Biochemist: The target is a UpxY family transcription antiterminator from Bacteroidota, with this sequence: MKPETNKNWYAFYTKSRHEKKVKDLLERRGYEVFLPMQKVMRQWSDRKKKVEVPLFNSYIFVNTYEHQIPEVLQIPGISWSIRHNDKPAMLHPKEYDLINRFLATGLTIEVMGADHIDAGDKVKVMDGPLKGAFGQVTKANPNKFMVSLDLLGNVMRVELDPALLKKI

The starting minibinder is: DEEQLEELLKEFEEELKEARKKGGKKERKQEFMFIFFIFMRKALEVMGDKDDKELIKFFAKMLKLLQ

Structural biologist: Every structure and outcome here comes from a computed prediction, with no laboratory measurement behind it.

Biochemist: Round 1 is Gln30Asp/Phe34Tyr, on binder helix 2. Gln30 touches the target's Trp80 and Ile82 and hydrogen-bonds to its Arg83 backbone, while Phe34 rests on its His84. Is the variant worse at binding?

Structural biologist: No, it's predicted to be better, and both edits carry forward. Asp30 keeps the backbone bond and adds one to Trp80, whose ring NH suits a carboxylate. Tyr34 stays on His84. The added bond may explain the gain, though neither edit is isolated.

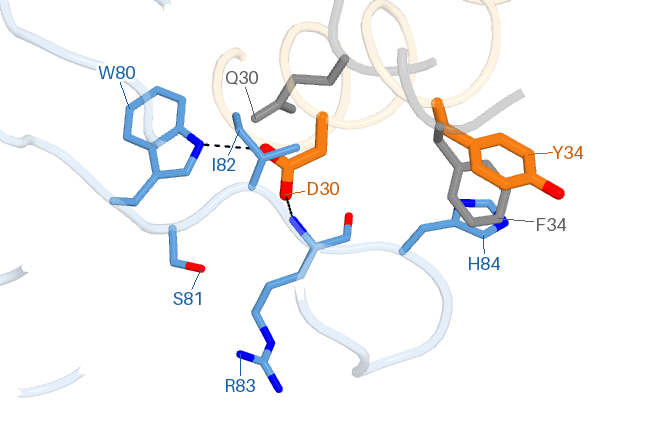
Gln30Asp/Phe34Tyr beside target Trp80, Arg83 and His84, with old side chains gray, new ones orange and target residues blue. Dashes in these pictures mark polar contacts in a single prediction; the description keeps to bonds found in a majority of the models.

Biochemist: Round 2, Asp30Phe/Tyr34Lys, replaces those same residues facing target Trp80, Arg83 and His84. Does it improve the fit?

Structural biologist: No, predicted binding worsens. Phe30 lies against target Tyr13 and Trp80 but cannot make aspartate's hydrogen bonds, a likely cost. Lys34 only grazes His84, and binder Lys25 and Lys29 leave Tyr13.

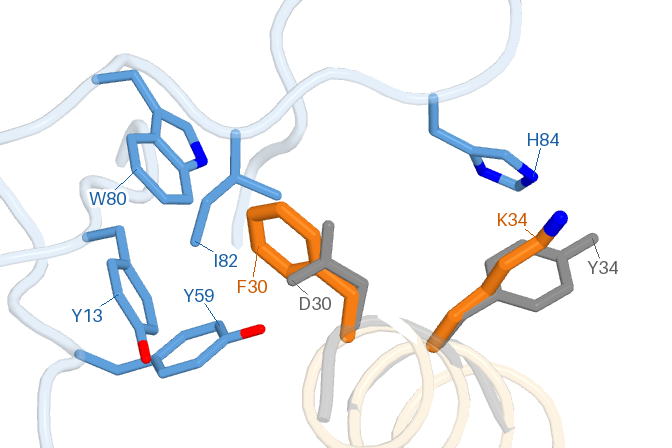
Asp30Phe/Tyr34Lys near target Trp80 and His84, with the old binder overlaid on the new pose.

Biochemist: Round 3 is Lys29Glu/Arg41Tyr. Lys29 lies against target Tyr13 and Trp80, its backbone bonded to Tyr59. Arg41 hydrogen-bonds to target His92 and pairs with Glu95. Stronger binder, weaker or no change?

Structural biologist: Weaker, by prediction. Glu29 keeps those contacts and adds a bond to Tyr59, but Tyr41 merely leans on His92. I suspect the lost salt bridge.

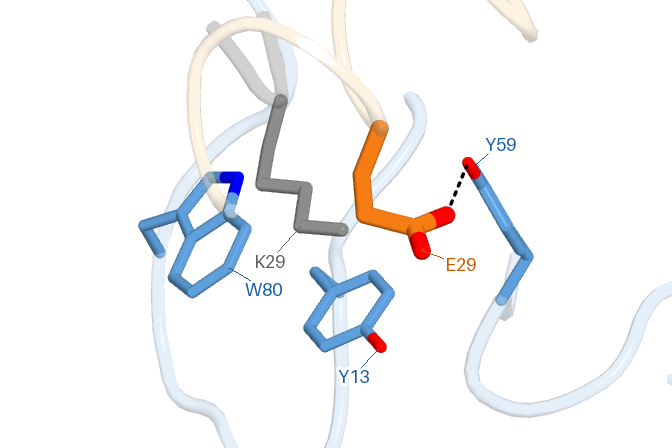
Lys29Glu with target Tyr13, Tyr59 and Trp80.

Biochemist: Round 4 is Glu31Gln/Phe59His. Glu31 brushes target His84, and Phe59, on binder helix 3, sits among target Leu55, Leu98, Ile99 and Phe102. How does it look?

Structural biologist: Poor, as modelled binding deteriorates. Gln31 has no steady partner, and His59 retains only Leu98 and Phe102. A polar ring probably suits this greasy patch badly.

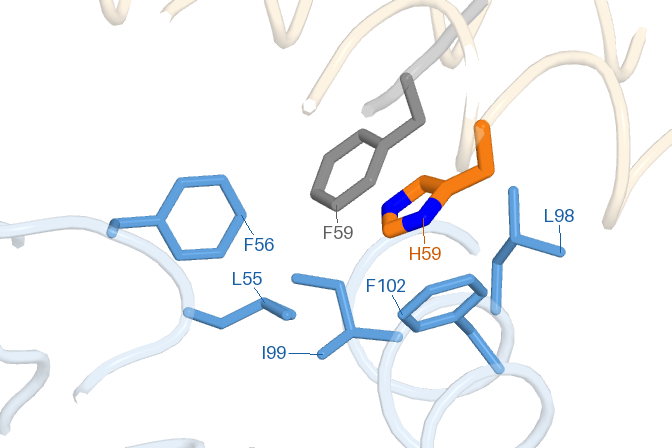
Phe59His among target Leu55, Leu98, Ile99 and Phe102.

Biochemist: Round 5 is Lys29Leu/Leu55Pro. Lys29 meets target Tyr13, Tyr59 and Trp80, and the binder's Leu55 touches target Leu98. Is this worse than the best design so far?

Structural biologist: Yes, it's predicted to be worse. Leu29 preserves the lysine's contacts, while Pro55 hardly reaches Leu98. Proline lacks a backbone NH and may distort helix 3.

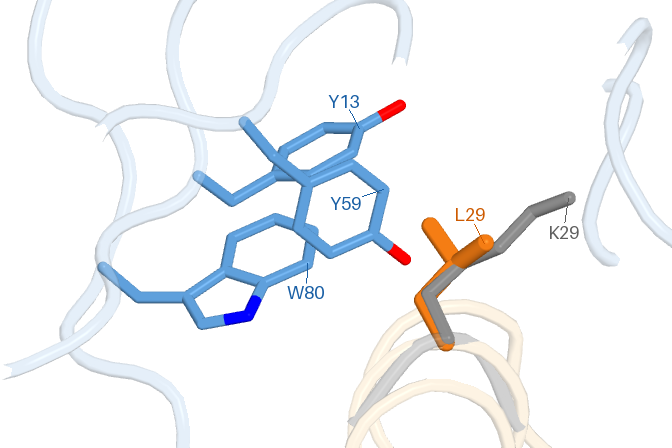
Lys29Leu by target Tyr13, Tyr59 and Trp80, with the old binder overlaid on the new pose.

Biochemist: Round 6 is Phe32Tyr/Phe59Glu. Binder Phe32 skims target Tyr59, and binder Phe59 occupies the patch around target Leu98. Is complementarity improved?

Structural biologist: No, computed binding worsens. Tyr32 remains peripheral, and Glu59 loses target Leu55 and Ile99. Placing a charge among hydrophobic side chains is probably costly.

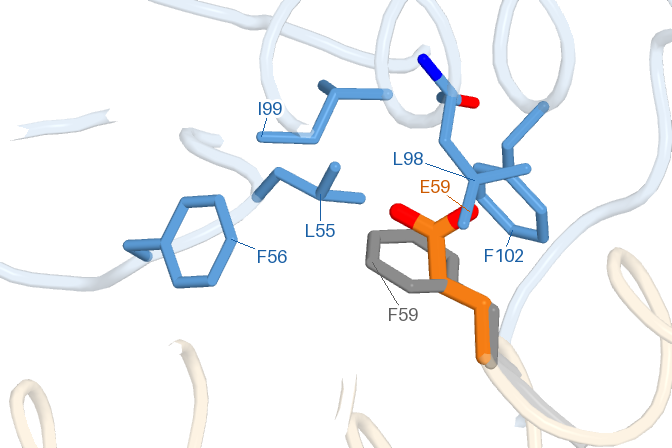
Phe59Glu among target Leu55, Leu98, Ile99 and Phe102.

Biochemist: Round 7 is Phe37Ile/Ile56Leu. Phe37 contacts target Phe61, Met90 and Leu91, and Ile56 contacts target Arg101, Phe102 and Thr105. Which bin: stronger, weaker or unchanged?

Structural biologist: Stronger in the prediction, so both edits are kept. Ile37 gives up Phe61, Leu56 gives up Thr105, and binder Met33 gains target Ile82. The contacts don't readily explain the gain. A smaller residue 37 may let the helix settle, or leucine's greater helical preference may help.

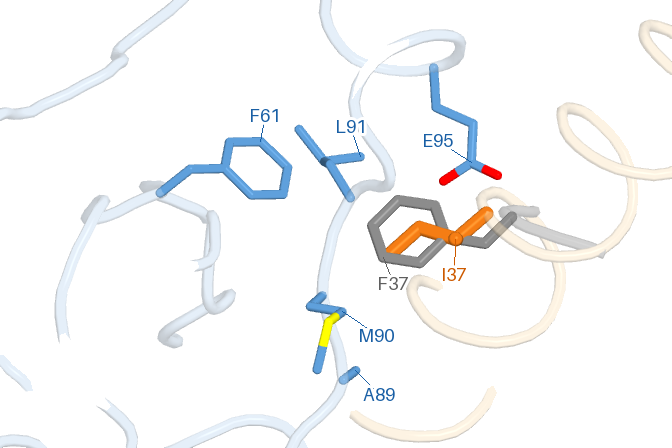
Phe37Ile near target Phe61, Met90 and Leu91.

Biochemist: Round 8 is Tyr34His/Asp52Glu. Tyr34 rests on target His84, and Asp52 forms a salt bridge with target Arg101. What's the outlook?

Structural biologist: Unremarkable: predicted binding is about the same, so neither edit stays. His34 adds a hydrogen bond to His84, and Glu52 keeps the bridge. Flexible Arg101 seems to accommodate either acid.

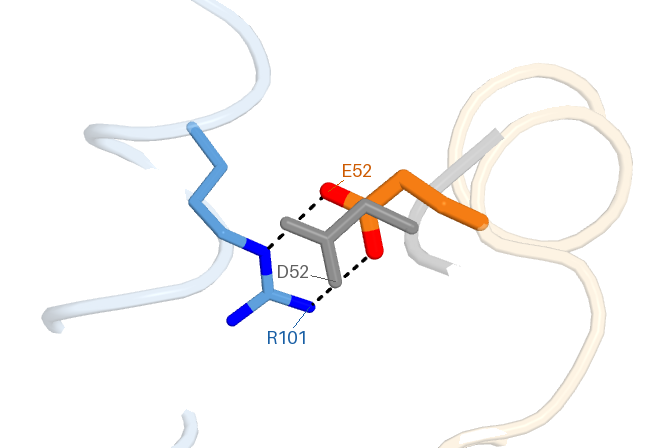
Asp52Glu beside target Arg101.

Biochemist: Round 9 is Lys26Arg/Asp52Glu. Lys26 lies along target Trp80, and Asp52 pairs with Arg101. Does binding suffer?

Structural biologist: No, it's predicted to be comparable, and the best design so far stands. Both contacts survive, presumably because each replacement keeps the charge and enough reach.

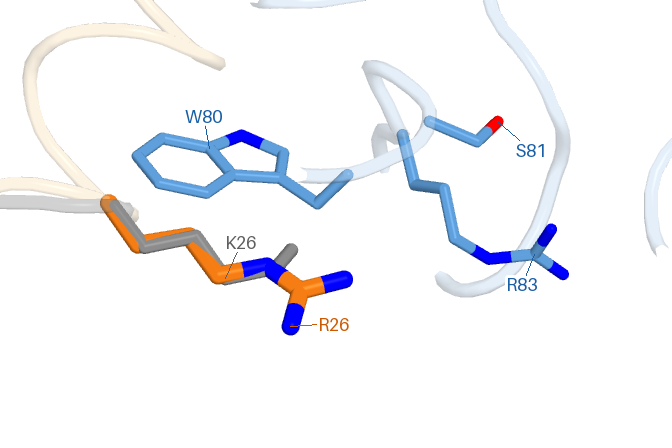
Lys26Arg near target Trp80, Ser81 and Arg83.

Biochemist: Round 10 is Asp30Lys/Arg41Tyr. Asp30 bonds to target Trp80 and the Arg83 backbone. Arg41 now bonds to the target's Met90 backbone as well as His92 and Glu95. Do the surfaces match better?

Structural biologist: No, predicted binding is far worse. Lys30 only leans on Trp80, and Tyr41 is left with a backbone hydrogen bond to Glu95. Disrupting both polar anchors probably explains a larger drop than in rounds 2 or 3.

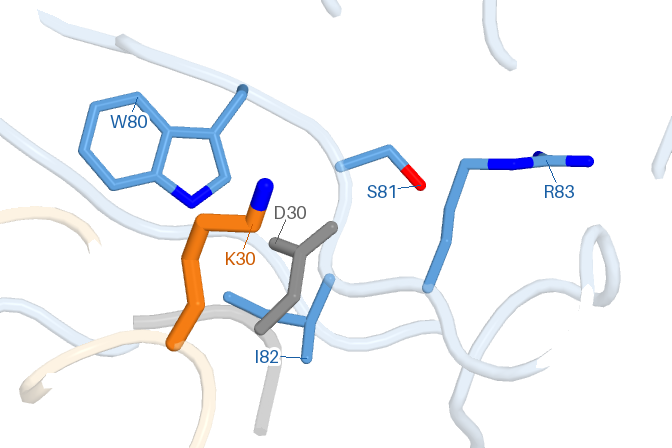
Asp30Lys near target Trp80, Ile82 and Arg83.

Biochemist: Round 11 is Ile37Asn/Leu44Val. Ile37 covers target Met90 and Leu91, and Leu44 meets target Lys94, Glu95 and Leu98. Stronger, weaker or neither?

Structural biologist: A weaker binder is predicted. Asn37 bonds to the Met90 backbone and touches Glu95, but binder Arg41 loses its own Met90 bond, and the shorter Val44 scarcely reaches Lys94 and Leu98. Both edits likely sacrifice hydrophobic packing.

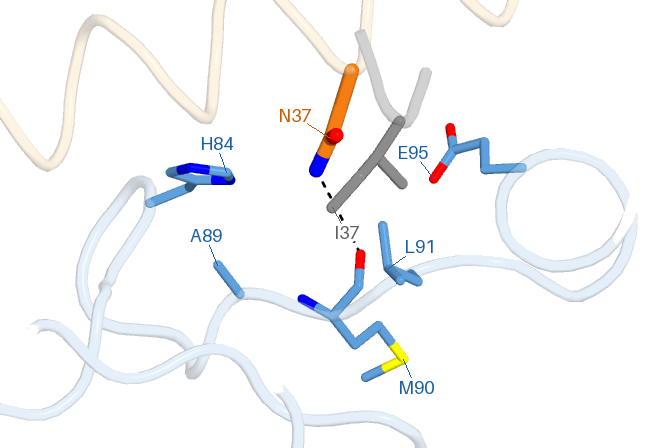
Ile37Asn near target Met90, Leu91 and Glu95.

Biochemist: Round 12 is Lys26Ile/Phe36Tyr. Lys26 touches target Trp80, and Phe36 touches target Phe56. How does that fare?

Structural biologist: Very poorly, with a large predicted loss. Both positions keep their partners, although binder Lys25 leaves target Tyr13, so the contacts explain little. Branched isoleucine or a buried tyrosine hydroxyl could be responsible.

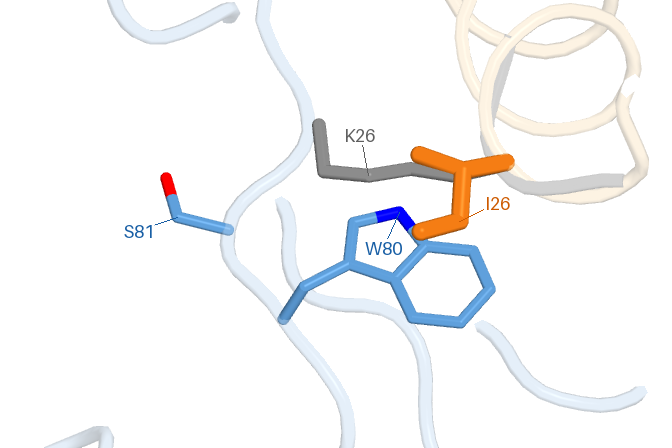
Lys26Ile beside target Trp80 and Ser81.

Biochemist: Round 13 is Lys26Val/Met40Trp. Lys26 lies on target Trp80, and Met40 nestles against target Glu95, Leu98 and Ile99. Is this one worse?

Structural biologist: Yes, far worse in the model. Val26 has no lasting contact, Trp40 misses Ile99, and binder Asp30 loses its bond to the Arg83 backbone. Valine may be too short, and tryptophan too bulky to sit where flexible methionine does.

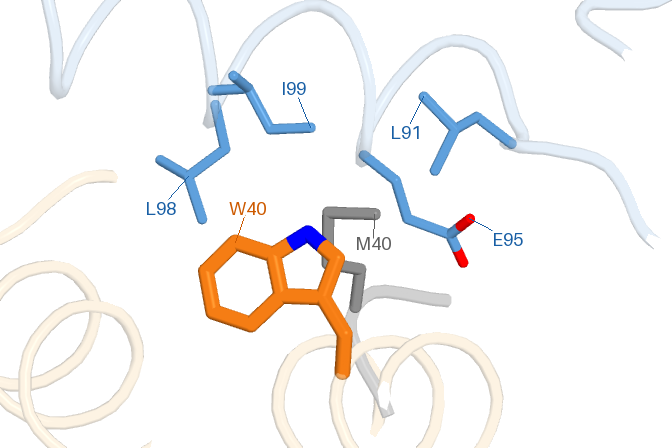
Met40Trp among target Leu91, Glu95, Leu98 and Ile99.

Biochemist: Round 14 is Met40Lys/Leu56Trp. Met40 meets target Glu95, Leu98 and Ile99, while Leu56 meets target Arg101 and Phe102. Does the fit improve?

Structural biologist: No, predicted binding falls sharply. The variant cannot be placed reliably, so its contacts are unknown. A buried charge at 40 or crowding at 56 is plausible.

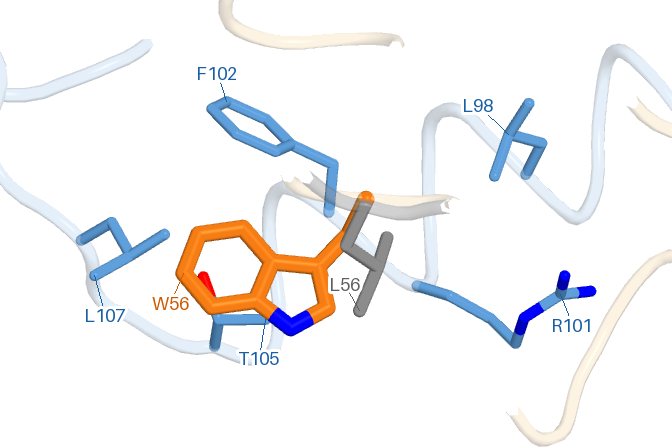
Leu56Trp near target Arg101 and Phe102, with the variant overlaid on the earlier design's pose.

Biochemist: Round 15 is Leu55Val/Gln67Met. Binder Leu55 touches target Leu98, and the terminal Gln67 grazes target Val111. Which bin?

Structural biologist: No change is predicted, and neither edit is adopted. Val55 still reaches Leu98, while Met67 only brushes target Met112 and His116. Both positions appear to be at the rim.

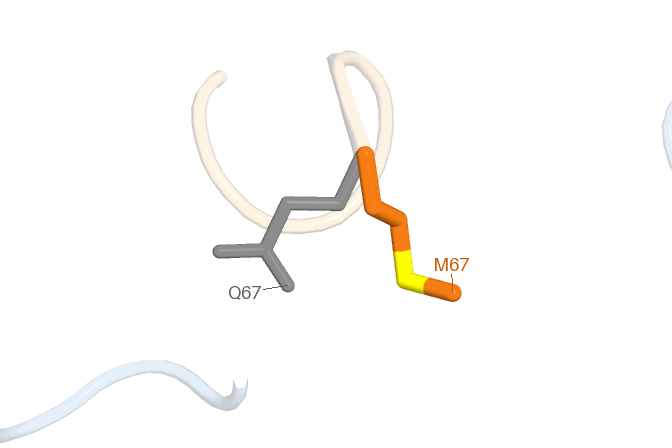
Gln67Met, with the old binder overlaid on the new pose and no target residue close enough to draw.

Biochemist: Round 16 is Tyr34Trp/Leu55Gln, replacing the binder's contacts with target His84 and Leu98 respectively. How does binding look?

Structural biologist: Essentially unchanged in the prediction, so these aren't kept. Trp34 stays on His84 and adds a hydrogen bond, while Gln55 trades Leu98 for a bond to target Arg101. Tolerance of valine and glutamine suggests that proline's backbone effect mattered in round 5.

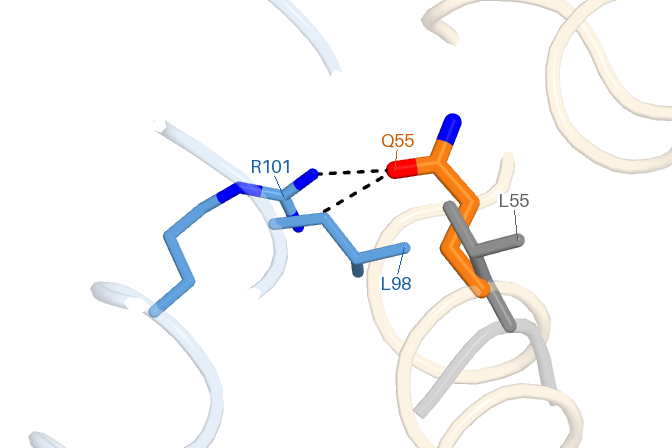
Leu55Gln near target Leu98 and Arg101.

Biochemist: Round 17 is Tyr34Gly/Phe59Leu. Tyr34 rests on target His84, and Phe59 spans target Leu55, Leu98, Ile99 and Phe102. Is it worse than the best design so far?

Structural biologist: No, they're predicted to be comparable, and the edits aren't retained. Gly34 hardly touches His84, so that ring seems dispensable. Leu59 keeps only Leu98 and Phe102, just as histidine and glutamate did, which suggests that hydrophobicity matters more here than reach.

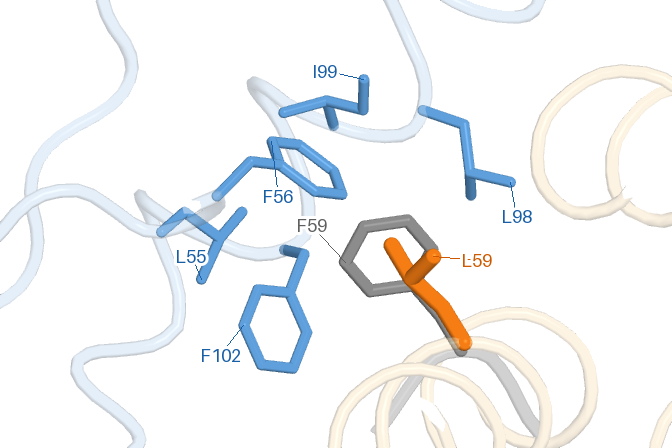
Phe59Leu among target Leu55, Leu98, Ile99 and Phe102.

Biochemist: Which design is best overall?

Structural biologist: The round 7 design, carrying Gln30Asp/Phe34Tyr/Phe37Ile/Ile56Leu. It has a confidently modelled interface and is predicted to bind far better than the start. Its sequence is: DEEQLEELLKEFEEELKEARKKGGKKERKDEFMYIFIIFMRKALEVMGDKDDKELLKFFAKMLKLLQ

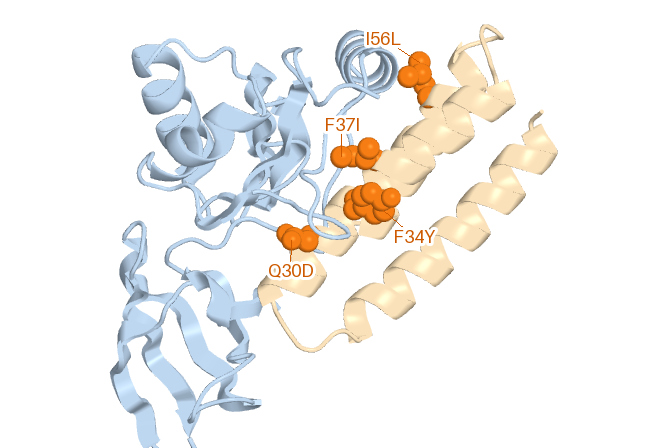
The whole final complex, with the target pale blue, the binder pale orange and side chains that differ from the start as orange spheres.

Biochemist: So what does this target want from a binder?

Structural biologist: With edits always paired, single positions remain inferences, but the predictions favor a hydrophobic core held by polar anchors. The core uses binder Met33 and Phe36 against target Phe56, Ile37 against Met90 and Leu91, Met40 and Leu44 against Leu98, and Leu56 and either Phe59 or Leu59 against Phe102. The anchors are binder Asp30, bonded to Trp80 and the Arg83 backbone, and Arg41, paired with Glu95. Either acid at 52 can meet target Arg101, and lysine or arginine at 26 can lie along Trp80. Binder positions 34, 55 and 67 look permissive.

The predictions disfavor replacing either anchor, polar or charged side chains at 37, 40 or 59, and proline in helix 3. Tryptophan at 40 or 56, tyrosine at 36, valine at 44 and isoleucine or valine at 26 are also suspect.